The target was an RNA polymerase sigma-70 region 4 domain-containing protein, modelled with this sequence: MADENLIKQTCKELGLTYKQLGEMIGISEGRVKQLAITEVGEQVEKSCSMLIKIKELEAKLNEQKELQALLKKFIS

Its site combined helices and adjoining loops, with basic side chains beside small nonpolar patches. The binder was an antibody Fv that began as follows: VH: QVQLVQSGAEVKKPGASVKVSCKASGYTFGHGYIEWVRQAPRQGLEWMGEIDLPSASTRLNQKFKDRVTMTRDTSTSTVYMELSSLRSEDTAVYYCAREDDGGGFAYWGQGTLVTVSS VL: DIVMTQTPLSLSVTPGQPASISCRSSQSLTYDDELTFLYWYLHKPGQPPQLLIYEGSNRASGVPDRFSGSGSGTDFTLKISRVEAEDVGVYYCMQQLQSPATFGGGTKVEIK

Heavy- and light-chain residues carry the prefixes H: and L:, target residues carry none, and numbering is sequential along each chain. Structures and binding outcomes alike were predictions from modelled interfaces, not measurements.

At the start, H:E35, H:E50 and H:E99 formed salt bridges with R31, while H:D101 paired with K19, L:D32 with K8 and L:E55 with K33. The light chain also covered Q34 and I37. Each variant was built on the current lead, initially this Fv, and compared with it.

The first variant was H:Y33H + H:G102D + L:L35F. H:Y33 had rested against R31, H:G102 had grazed G30, and L:L35 had covered K33 and I37. The model said these swaps weakened the interface. It gave no reliable structure, so the cause remained open.

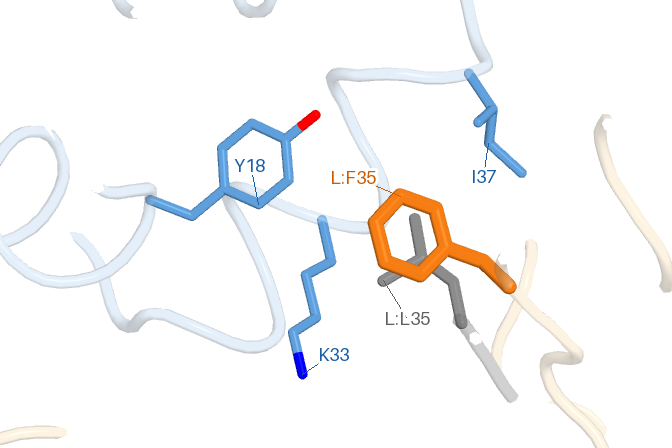
L:L35F is shown near Y18, K33 and I37, with the old side chain gray, the new one orange and target residues blue. Here and below, any dashes link polar atoms that lie close in one sampled model; the text counts only contacts that most of the models share.

In H:P54S + L:Y31W + L:L35I, the proline had lacked a steady partner, while both CDR-L1 residues had touched I37. With these swaps, the complex was expected to form less readily. Its geometry was uncertain, though disturbed packing around I37 was one possible cause.

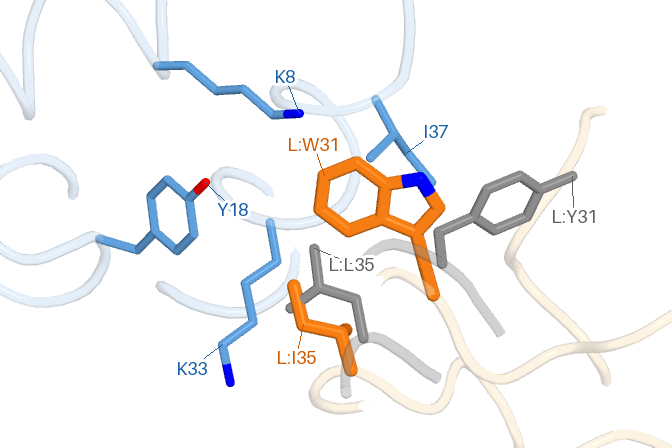
L:L35I and L:Y31W are shown with K8, Y18, K33 and I37.

L:S99F replaced a CDR-L3 serine that had no lasting target contact. Against the current lead it was predicted to bind better, and it was carried forward. The ring lay against Q34, plausibly burying more surface. Elsewhere, H:P54 reached Q43 and H:E99 closed against R31, although the K8 salt bridge was among the contacts lost.

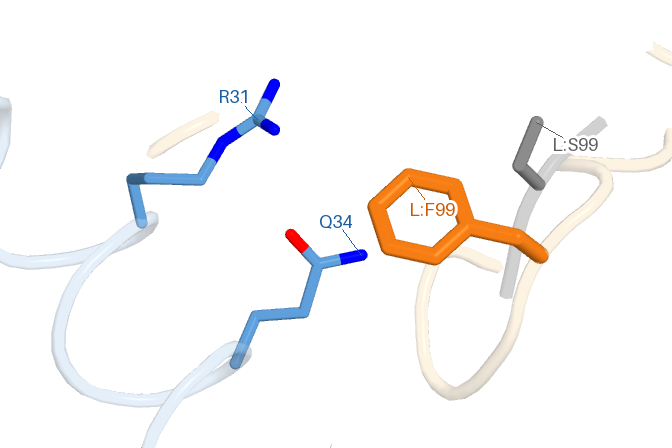
L:S99F is shown with R31 and Q34.

H:H31N + H:E50D + H:P54H altered residues that had, respectively, hydrogen-bonded to the G26 backbone, paired with R31 and touched Q43. The model indicated a much weaker interface and could not place the binder reliably. The shorter aspartate may have fallen short of R31, but that swap was not isolated.

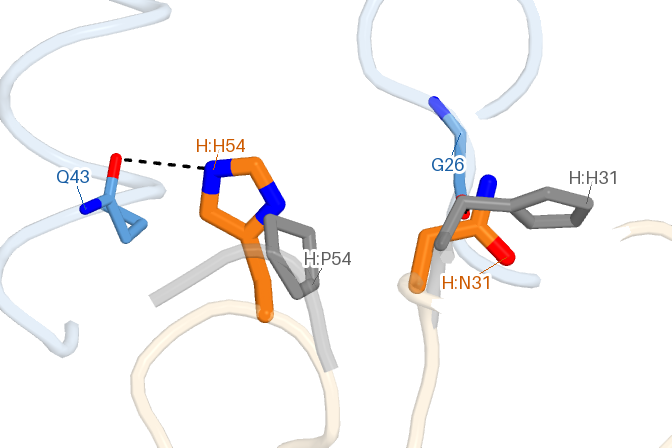
H:P54H and H:H31N are shown with G26 and Q43.

H:G103Y changed a CDR-H3 glycine that had brushed S28 and G30. With tyrosine there, the complex was predicted to form far less readily. No dependable arrangement emerged; probably there was no room for a ring so near the target.

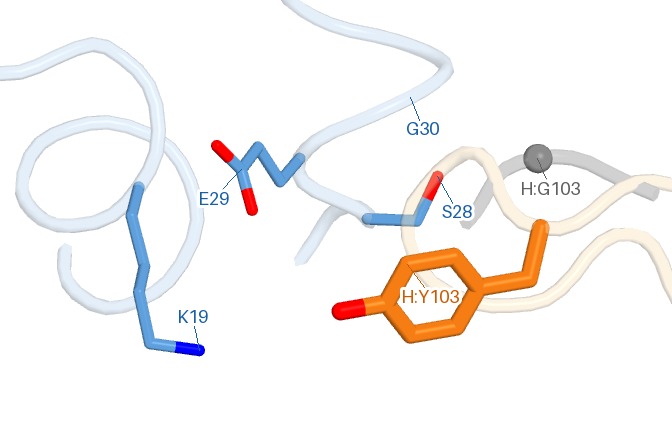
H:G103Y is overlaid on the earlier pose beside K19, S28, E29 and G30.

H:D52L replaced a CDR-H2 aspartate in marginal contact with Q43. Predicted binding was worse than the current lead's. Leucine did settle against Q43, but H:P54 lost its contact there and H:D101 lost its salt bridge to K19, which may have outweighed the new packing.

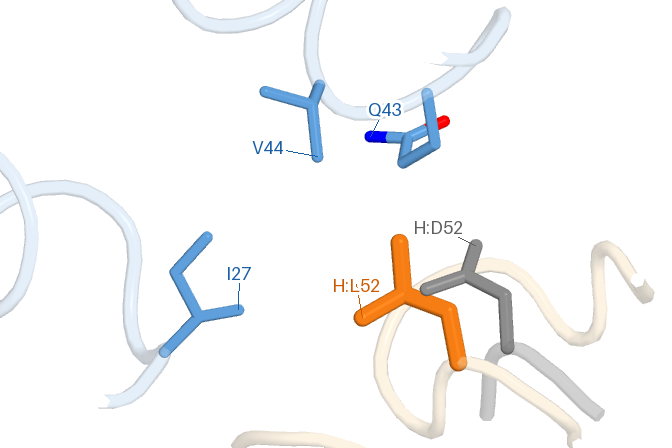
H:D52L is shown with I27, Q43 and V44.

H:E50Y + H:G103Y + L:F99R changed an acidic partner of R31, the glycine near S28 and the ring against Q34. In the model, the interface weakened greatly and had no trustworthy geometry. H:G103Y had been very costly alone, so this said little about the other swaps.

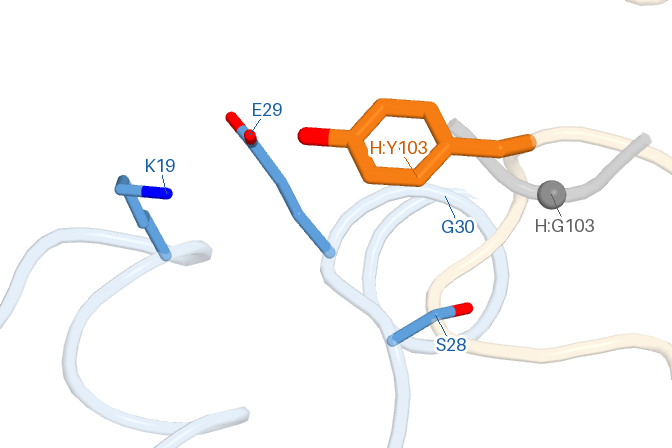
H:G103Y from this variant is laid onto the earlier pose near K19, S28, E29 and G30.

H:S55H enlarged a CDR-H2 serine that had skimmed Q43. The resulting complex was expected to form less readily. The histidine's contacts could not be established, leaving crowding near Q43 as a conjecture.

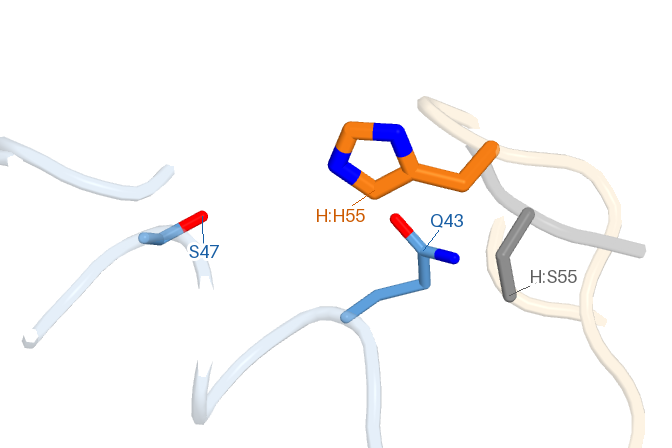
H:S55H is shown with Q43 and S47.

H:E99Y replaced the CDR-H3 glutamate that had hydrogen-bonded to S28 and formed a salt bridge with R31. Computed binding was far worse than for the current lead, with no well-defined complex. Tyrosine, bulky and neutral, probably could not serve both partners as the carboxylate had.

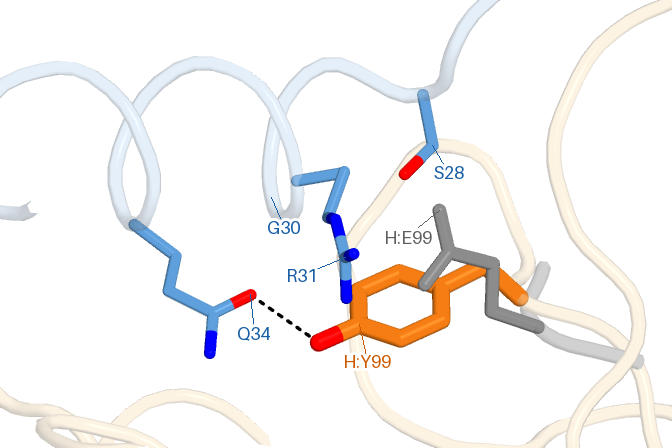
H:E99Y is shown with S28, G30, R31 and Q34.

L:Q96F changed a CDR-L3 glutamine whose backbone had hydrogen-bonded to Q34. The model said the swap strengthened the interface, and the variant became the current lead. The backbone bond survived and the ring met R31, although L:F99 left Q34. An aromatic face suits arginine's flat, charged group, which may explain the gain, as may the loss of a close approach between H:R59 and R31.

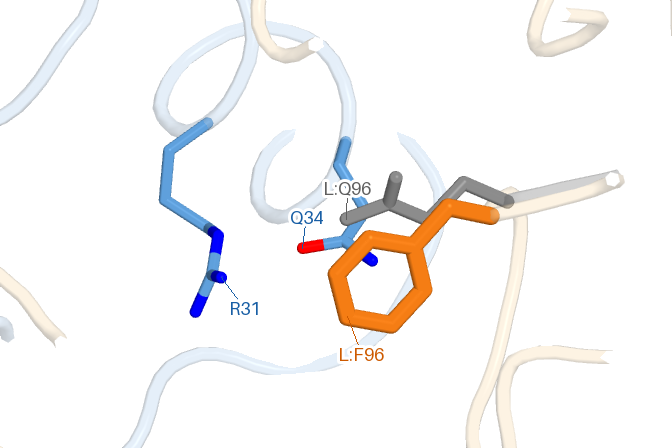
L:Q96F is shown with R31 and Q34.

L:L35F, this time alone, replaced the CDR-L1 leucine lying against K33 and I37. The complex was predicted to form about as readily, and leucine was retained. Phenylalanine kept K33 and exchanged I37 for Y18, apparently an even trade.

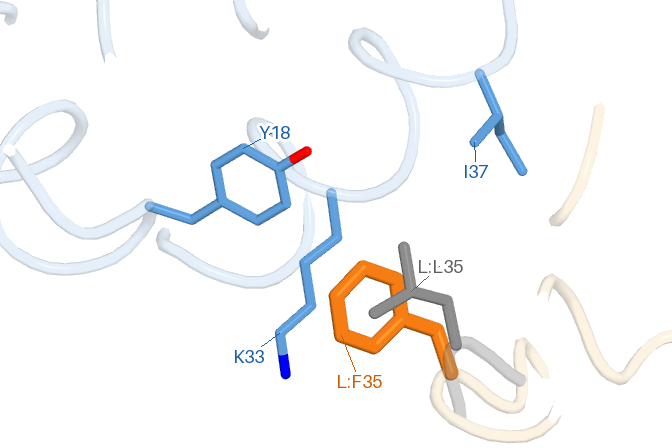
L:L35F is shown with Y18, K33 and I37.

H:E99K + L:F96N + L:L97Q altered an acid and a ring beside R31, along with a leucine against I37. Relative to the current lead, predicted binding was far worse. No reliable structure resulted, but charge reversal beside arginine and the loss of nonpolar packing were both plausible causes.

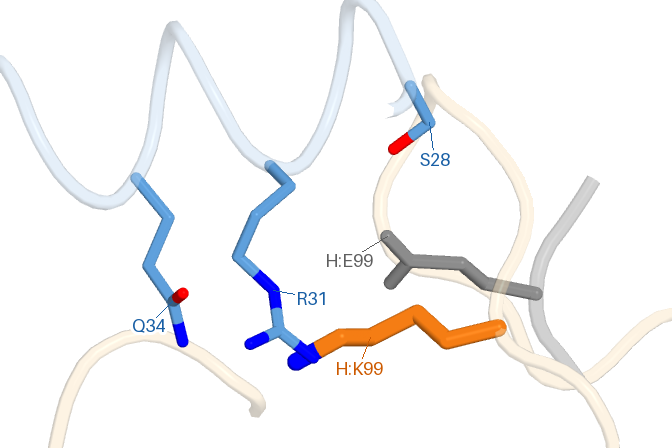
H:E99K is overlaid on the earlier pose with S28, R31 and Q34.

H:E50W exchanged the CDR-H2 glutamate paired with R31 for tryptophan. The model reported a greatly weakened interface and left the binder's placement unresolved. Lost charge pairing, added bulk or both could have been responsible.

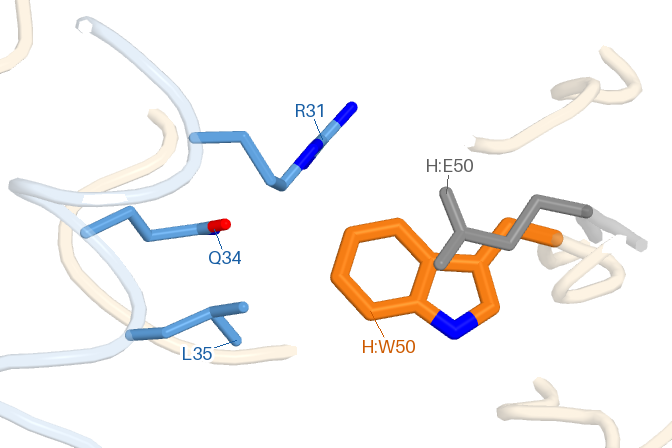
H:E50W is shown with R31, Q34 and L35.

H:Y33W enlarged the CDR-H1 ring that lay against I27 and R31 in the current lead. With this swap, the complex was expected to form less readily. Tryptophan kept both contacts, but the backbone hydrogen bond between H:G32 and G26 disappeared, suggesting that the larger ring displaced the loop.

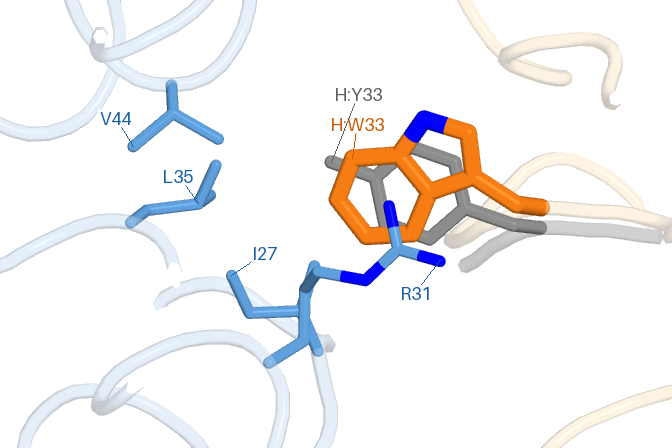
H:Y33W is shown with I27, R31, L35 and V44.

H:R59K changed a CDR-H2 arginine at the fringe of E39, V40 and G41. Predicted binding roughly matched that of the current lead, which stayed in place. Lysine found no stable partner, so the arginine's glancing contacts had probably contributed little.

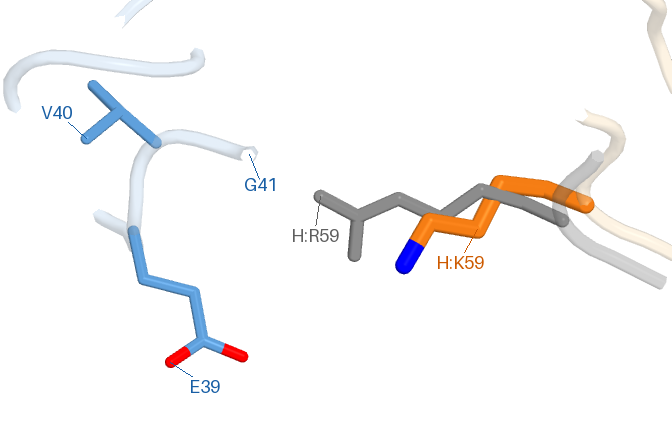
H:R59K is shown with E39, V40 and G41.

In H:D100S + L:Q98W + L:A101F, the aspartate had only grazed S28, the glutamine had brushed Q34, and the alanine had made no consistent contact. The model said the interface strengthened, and all three swaps were carried forward. L:W98 lay against T38 and L:F101 against R31, while H:S100 remained marginal. The backbone hydrogen bond to Q34 passed from L:F96 to L:L97. Broader aromatic packing was a plausible explanation, though no single swap could be credited.

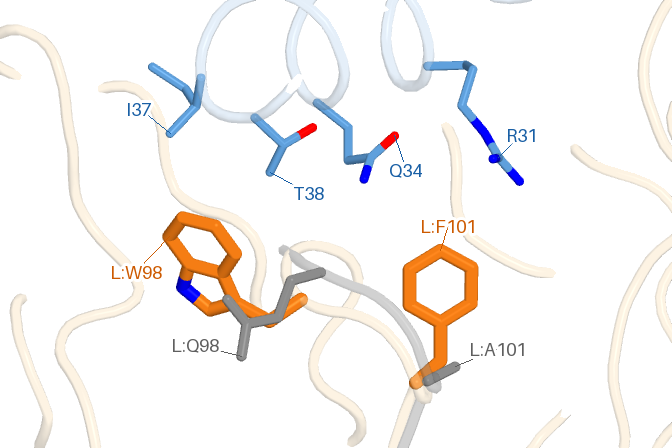
L:Q98W and L:A101F are shown with R31, Q34, I37 and T38.

H:R59N + L:F37D + L:F96A replaced an arginine just reaching E39, a ring spanning K33, Q34 and I37, and another against R31 and Q34. The complex was predicted to form far less readily. Its structure was uncertain, but removing both rings probably stripped away useful packing.

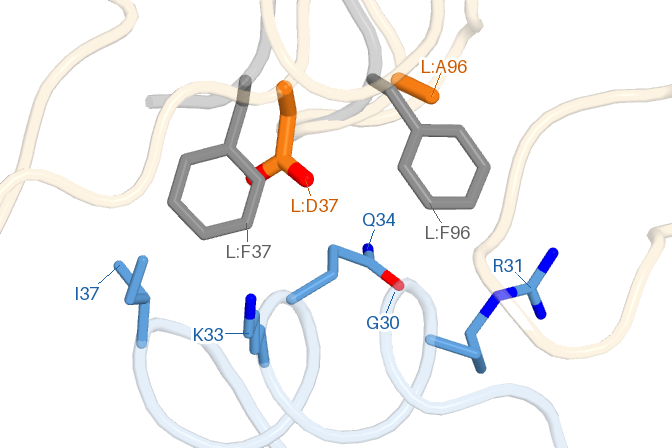
L:F37D and L:F96A are shown with G30, R31, K33, Q34 and I37.

H:S100N changed the CDR-H3 serine in faint contact with S28. Computed binding was about equal to the current lead's, and serine was kept. Asparagine was similarly peripheral, and the neighbouring H:D101 lost a hydrogen bond to the E29 backbone at little apparent cost.

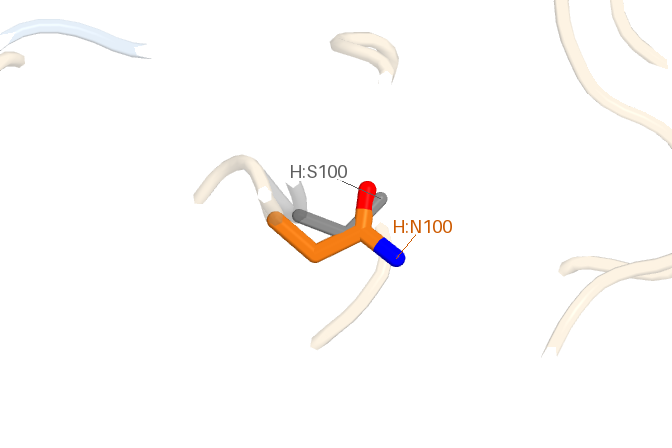
H:S100N is shown with no target residue near enough to draw.

The best design overall carried H:D100S + L:Q96F + L:Q98W + L:S99F + L:A101F. It was predicted to bind far better than the starting Fv, with moderate confidence in the modelled interface. Its sequence was: VH: QVQLVQSGAEVKKPGASVKVSCKASGYTFGHGYIEWVRQAPRQGLEWMGEIDLPSASTRLNQKFKDRVTMTRDTSTSTVYMELSSLRSEDTAVYYCARESDGGGFAYWGQGTLVTVSS VL: DIVMTQTPLSLSVTPGQPASISCRSSQSLTYDDELTFLYWYLHKPGQPPQLLIYEGSNRASGVPDRFSGSGSGTDFTLKISRVEAEDVGVYYCMQFLWFPFTFGGGTKVEIK

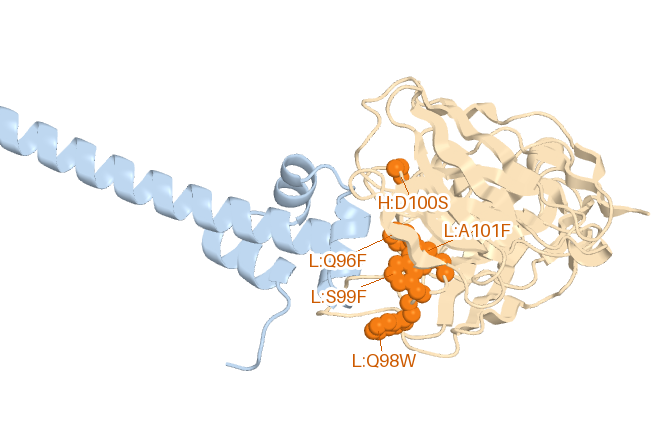
The final complex is shown with the target pale blue, the binder pale orange and side chains that differ from the start as orange spheres.

The predictions favored a binder that surrounded R31 with both acids and rings: glutamates at H:35, H:50 and H:99, tyrosine at H:33, and phenylalanines at L:96 and L:101. Along K33, Q34, I37 and T38, the preferred design offered aromatic or aliphatic side chains at L:31, L:35, L:37, L:97 and L:98. The rings at L:98 and L:101 were supported only as part of a group, whereas phenylalanine at L:99 helped alone, although its Q34 contact did not persist. Acids at H:101, L:32 and L:55 met the target's lysines, and backbone hydrogen bonds held G26, E29 and G30.

The predictions tolerated modest swaps at L:35, H:59 and H:100. They disfavored trading the glutamates at H:50 or H:99 for aromatics, putting a ring in place of H:G103 or H:S55, enlarging H:Y33, and replacing H:D52 with leucine. On the whole, they favored added aromatic surface in CDR-L3, with the heavy chain's salt bridges and close-fitting loops preserved.